# Designing a nanobody against ribonuclease VapC

The binder covers a largely helical patch of ribonuclease VapC, from the Terrabacteria group, along with neighbouring loops near both ends of the chain. All structures and binding effects here, however plausible, are computed rather than measured.

Target: MTSAREVLVIDASAVVAALVDTSSRGSWAEHLLLHPLAAPHLLDVEVTSSLRRAVATGALPPAAAADALDRFDELSIDRFPFRPFSTRIWSLRSAVSSYDAWYVAVAEALGAPLATLDRRLAGSPGPRCEFLVP

Starting nanobody: EVQLVESGGGLVQPGGSLRLSCTTSTSLDNIEAAGWYRQAPGKQRELVASIINQRLIAYADSMKGRFTISRDNARNTVFLEMNNLTTEDTAVYYCNALVELGSGEYQDYWGQGTQVTVSS

A model of the two together, with the target as the first chain:
Amino acid sequence: MTSAREVLVIDASAVVAALVDTSSRGSWAEHLLLHPLAAPHLLDVEVTSSLRRAVATGALPPAAAADALDRFDELSIDRFPFRPFSTRIWSLRSAVSSYDAWYVAVAEALGAPLATLDRRLAGSPGPRCEFLVP
Amino acid sequence: EVQLVESGGGLVQPGGSLRLSCTTSTSLDNIEAAGWYRQAPGKQRELVASIINQRLIAYADSMKGRFTISRDNARNTVFLEMNNLTTEDTAVYYCNALVELGSGEYQDYWGQGTQVTVSS
Repeated sequence: MTSAREVLVIDASAVVAALVDTSSRGSWAEHLLLHPLAAPHLLDVEVTSSLRRAVATGALPPAAAADALDRFDELSIDRFPFRPFSTRIWSLRSAVSSYDAWYVAVAEALGAPLATLDRRLAGSPGPRCEFLVP
Repeated sequence: EVQLVESGGGLVQPGGSLRLSCTTSTSLDNIEAAGWYRQAPGKQRELVASIINQRLIAYADSMKGRFTISRDNARNTVFLEMNNLTTEDTAVYYCNALVELGSGEYQDYWGQGTQVTVSS
């Protein structure tokens, strides 16, 4: 009962949902933020890009996106560089994109679930990590 | 339609303990995530304890080992055990559950809230 909290690898879909999505997907993703979190350095670019796109399409007001970025900066997420995972990422090339493979490789190395809203990724052959999806 | 029924709130002295219960009208096997939120007057609602997939448990850092979330699958109940309460814990506590509806669809449900008051 008093065991350490389980680390989750988290992708941009889950982070953005936790920060800005008022639907049930956002509610689910908020639960993830109570865990110790890990991600590739790619996460920062992907969250920023997703929020930029949401503003550009009118899905999110600029002030809400700015607030989300501030909240994102407050999250304690351990970041992992690309180079230690490059061989594994390449080996996954026929099953998943290299963007997704970086998250997968980090999750595999940590023995941690990869939390994502992307059910296609979660069902992909190749990854050896557990997935955590809604 | 899923119903969440909360109980166990009330008035307690600082340092005291309370156990909140949330009984669901559906099997806990259908719940993707369950948790307890609280909202103090004039403040935003905050998630304080969570169970994901009935196994991944976490707490907000401010709880510092004082709160324990647990479940009783036979009674379809999720609990929040709160110990060493302080006046800062005074809030309305809400049970939340994300229930799978089938075919990849899901819906979040909320209880009506139960008041916890810690007064010196």

Numbering is sequential along each chain, not by an antibody scheme. Substitutions are always in the binder, and each candidate is built from and compared with the incumbent, the best design so far.

## Candidate 1

Problem: In CDR2, L56 packs against target E6 and L132. Does L56S improve predicted binding?

Solution: No, it declines sharply, and no reliable complex is modelled. Serine is probably too small and polar to cover target L132.

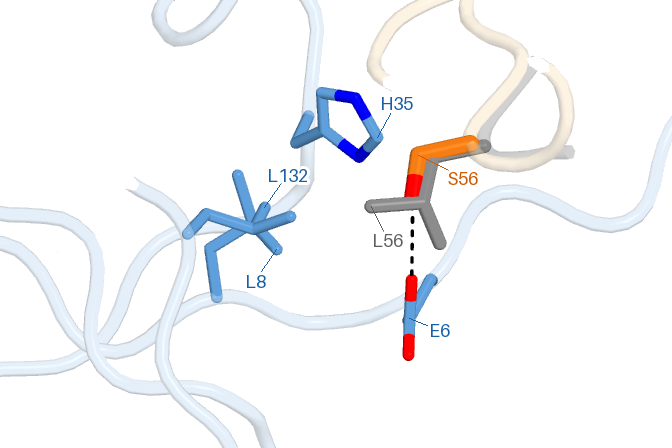
L56S near target E6, L8, H35 and L132, with old side chains gray, new ones orange and target residues blue. These views use one predicted model apiece and draw its polar contacts as dashes; the text goes by what most predictions agree on, which may be fewer bonds.

## Candidate 2

Problem: In CDR2, S50 hydrogen-bonds to target H31, and Y59's backbone to target R5. Is S50P+Y59L likely to harm binding?

Solution: Yes, likely very harmful, leaving the pose uncertain. Proline removes the hydroxyl and may distort the backbone, though Y59L could contribute.

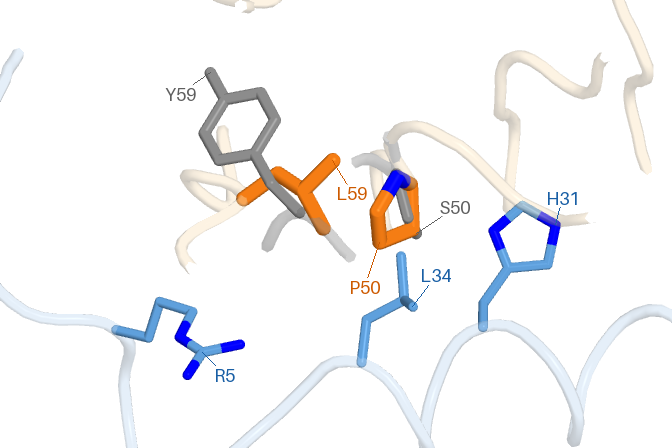
S50P+Y59L, overlaid on the incumbent's pose, near target R5, H31 and L34.

## Candidate 3

Problem: CDR3's E100 and L101 make no lasting target contact. Could E100L+L101K tighten the hold?

Solution: No, a looser hold is predicted. Neither new residue engages the target, so contacts leave this unexplained.

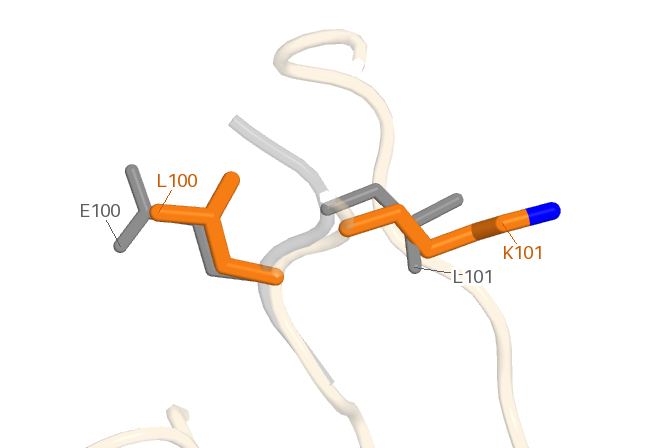
E100L+L101K, with no target residue close enough to draw.

## Candidate 4

Problem: CDR2's I57 grazes target R5 and H35, while CDR3's Y106 rests on target S24, R25 and P134. Which way does binding move with I57V+Y106H?

Solution: It stays about flat in the prediction. V57 remains peripheral. H106 keeps target P134 and gains a backbone hydrogen bond with target S24, perhaps offsetting lost packing.

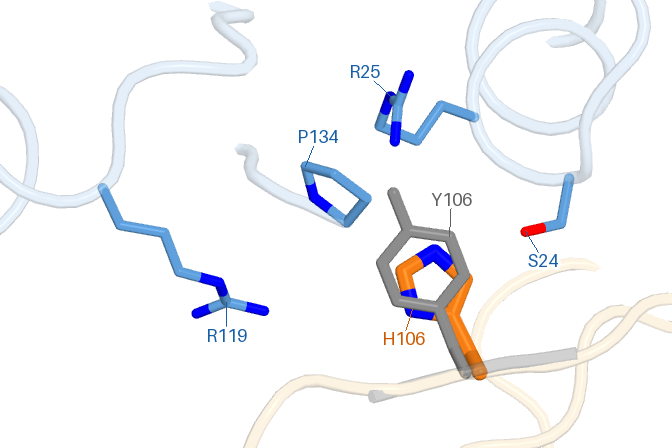
Y106H near target S24, R25, R119 and P134.

## Candidate 5

Problem: CDR1's A34 only brushes target H31. Does A34H favour or disfavour complex formation?

Solution: Neither, as modelled. Histidine also just brushes target H31, and binder N96 loses its hydrogen bond to that residue without evident cost.

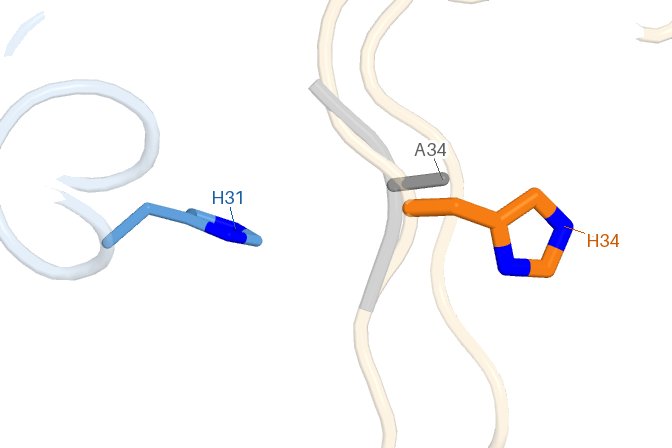
A34H near target H31.

## Candidate 6

Problem: L56 lies against target E6 and L132, while E100 has no steady partner. Is L56F+E100Q favourable for binding?

Solution: Yes, it is predicted to be, and this becomes the incumbent. F56 keeps both contacts and adds target P113, although binder R55 loses its salt bridge to target E6. Q100 stays unengaged. Broader nonpolar coverage by the ring is a plausible cause, but neither substitution is tested alone.

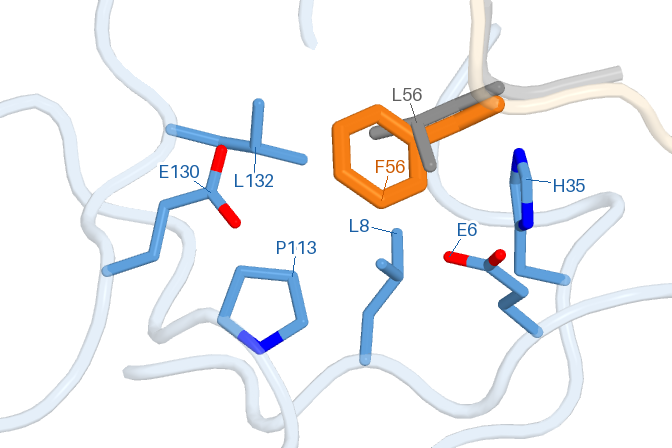
L56F near target E6, P113, E130 and L132.

## Candidate 7

Problem: CDR1's E32 leans on target P134, and F56 on target E6, P113 and L132. Does E32G+F56P improve predicted binding?

Solution: No, it falls steeply, with no dependable pose. Both substitutions strip away packing surface, and proline may also strain CDR2.

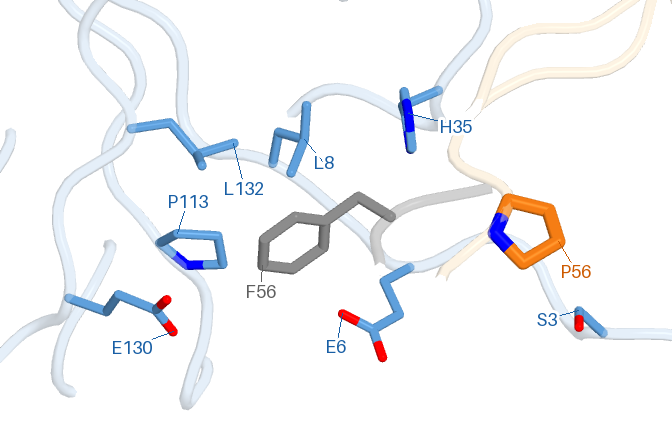
F56P, overlaid on the incumbent's pose, near target E6, P113 and L132.

## Candidate 8

Problem: E32 touches target P134, and S50 packs and hydrogen-bonds with target H31. Is E32D+S50G likely to harm binding?

Solution: Yes, likely severely, and the model finds no convincing placement. Aspartate has less reach and glycine lacks the hydroxyl, so either could be responsible.

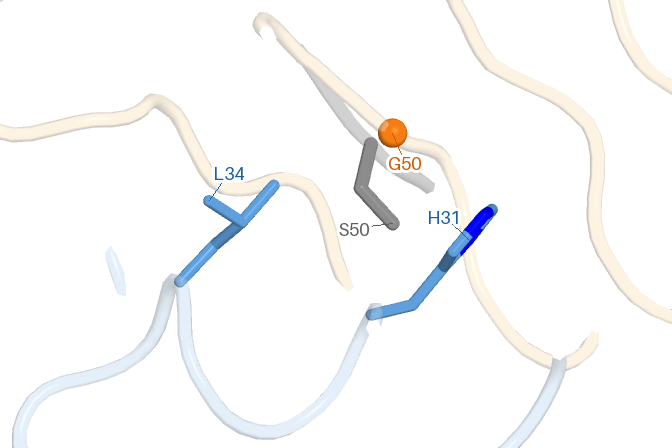
S50G near target H31 and L34.

## Candidate 9

Problem: I57 skims target R5, E6 and H35. Could I57Q tighten the hold?

Solution: No, the computed hold loosens. Glutamine skims only target H35. Such faint contacts explain little, but a β-branched residue, like isoleucine or the earlier valine, may better support CDR2.

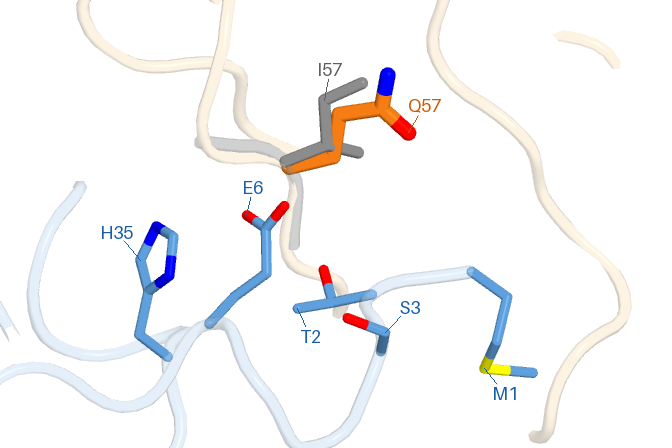
I57Q near target E6 and H35.

## Candidate 10

Problem: CDR2's Q54 has no stable contact, while CDR3's N96 hydrogen-bonds to target H31. Which way does binding move with Q54G+N96D?

Solution: Upward in the prediction, making this the incumbent. D96 keeps the bond and G54 remains unengaged. A carboxylate may partner histidine better, or glycine may ease the CDR2 turn, but the effects cannot be separated.

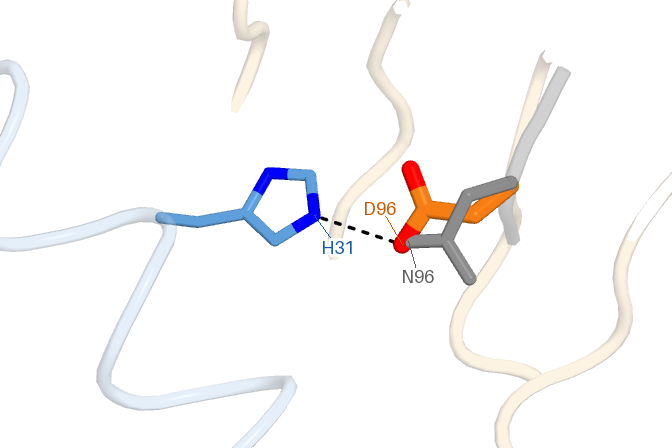
N96D near target H31.

## Candidate 11

Problem: CDR1's G35 lightly touches target H31, and CDR2's I52 packs against target H31, L32 and L132. Does G35D+I52V favour or disfavour complex formation?

Solution: It is strongly disfavoured in the model, which settles on no trustworthy pose. Aspartate may crowd target H31, while valine trims nonpolar packing.

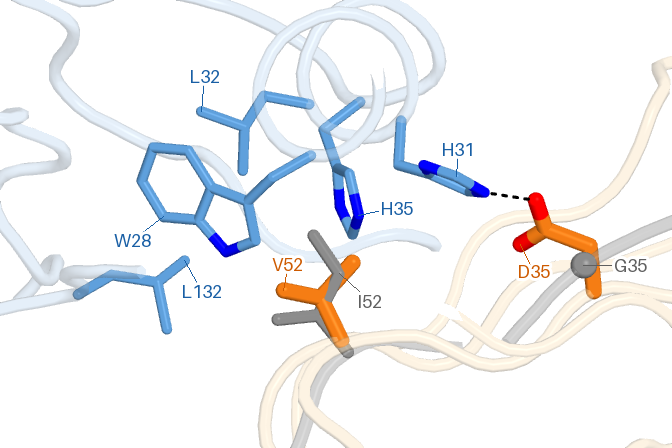
G35D+I52V near target W28, H31, L32 and L132.

## Candidate 12

Problem: G35 grazes target H31, and S50 hydrogen-bonds to it. Is G35Y+S50E favourable for binding?

Solution: No, it is predicted to be highly unfavourable, and the docking is unresolved. Two larger side chains probably overfill the space around the histidine.

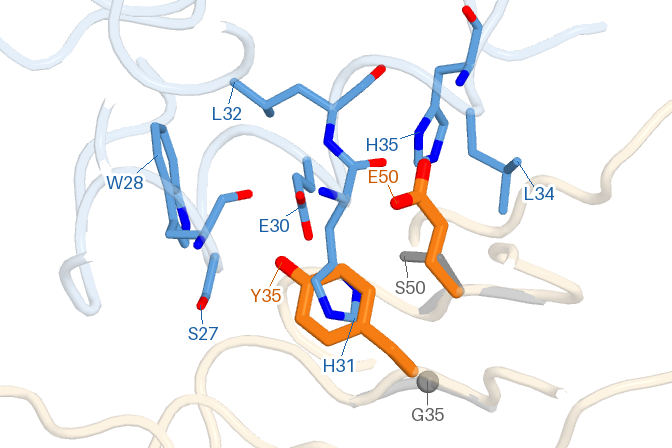
G35Y+S50E, overlaid on the incumbent's pose, near target E30, H31 and L34.

## Candidate 13

Problem: E32 sits against target P134. Does E32L improve predicted binding?

Solution: Yes, and it becomes the incumbent. Leucine keeps the same contact, and its hydrocarbon side chain probably suits the proline ring better than a charged one does.

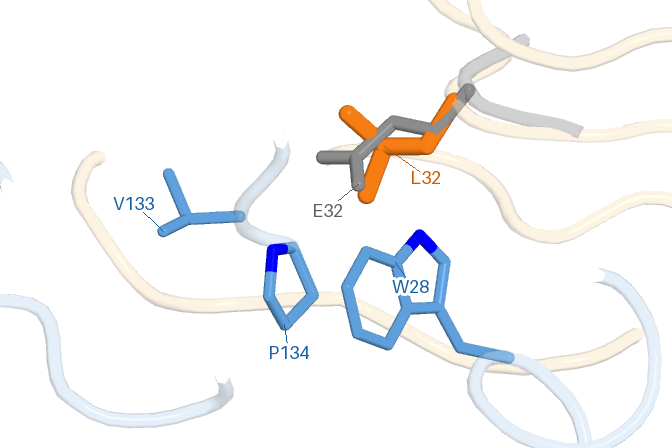
E32L near target W28, V133 and P134.

## Candidate 14

Problem: CDR2's A58 nestles against target L34 and H35. Is A58T likely to harm binding?

Solution: Yes, likely very harmful, with no credible complex modelled. A site that fits a methyl group seems too tight for branched, polar threonine.

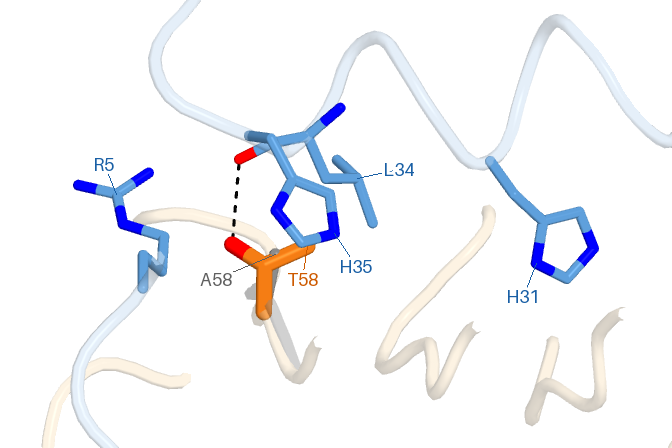
A58T near target L34 and H35.

## Candidate 15

Problem: G35 makes glancing contact with target H31, as does CDR3's G104 with target R119. Could G35H+G104D tighten the hold?

Solution: No, a far looser hold is predicted, without a well-defined pose. Aspartate might have paired with target R119, but histidine may crowd target H31, and losing either glycine could strain the backbone.

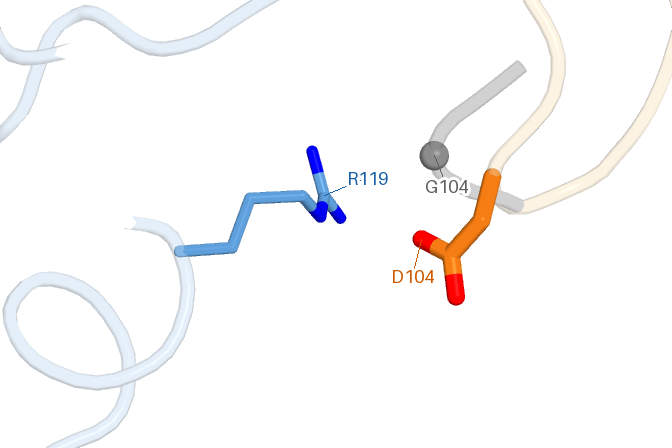
G104D, overlaid on the incumbent's pose, near target R119.

## What this target wants

The best design is candidate 13, carrying E32L+Q54G+L56F+N96D+E100Q. It has a confidently modelled interface and is predicted to bind far better than the starting nanobody.

Final nanobody: EVQLVESGGGLVQPGGSLRLSCTTSTSLDNILAAGWYRQAPGKQRELVASIINGRFIAYADSMKGRFTISRDNARNTVFLEMNNLTTEDTAVYYCDALVQLGSGEYQDYWGQGTQVTVSS

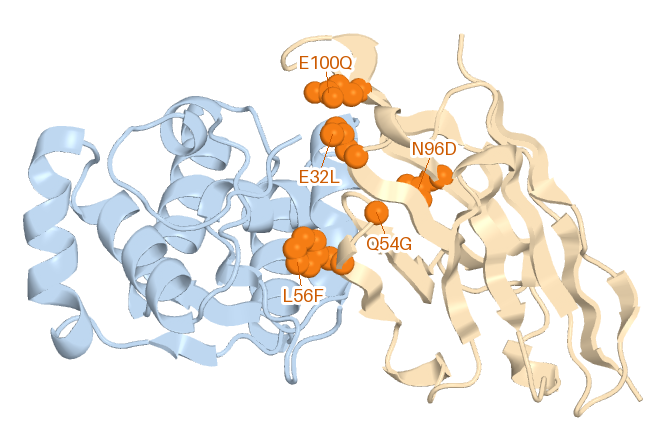
The final complex, with the target pale blue, the binder pale orange and side chains that differ from the start as orange spheres.

The predictions favour a close fit around target H31, with hydrogen bonds from binder S50 and D96 and packing from binder A33, L47 and I52. They also favour sizeable nonpolar side chains over the target's C-terminal loop: leucine at binder position 32 on target P134, and phenylalanine at 56 on target P113 and L132.

Further support comes from binder Y37 hydrogen-bonding to target E30, binder R55 pairing with target E130, and CDR3's L98, Y106 and D108 covering the helix around target S24.

The predictions argue against shrinking position 56, enlarging A58 or placing glutamine at 57. Every candidate replacing G35 or S50 also fares much worse, so both are best kept, although neither is ever changed alone.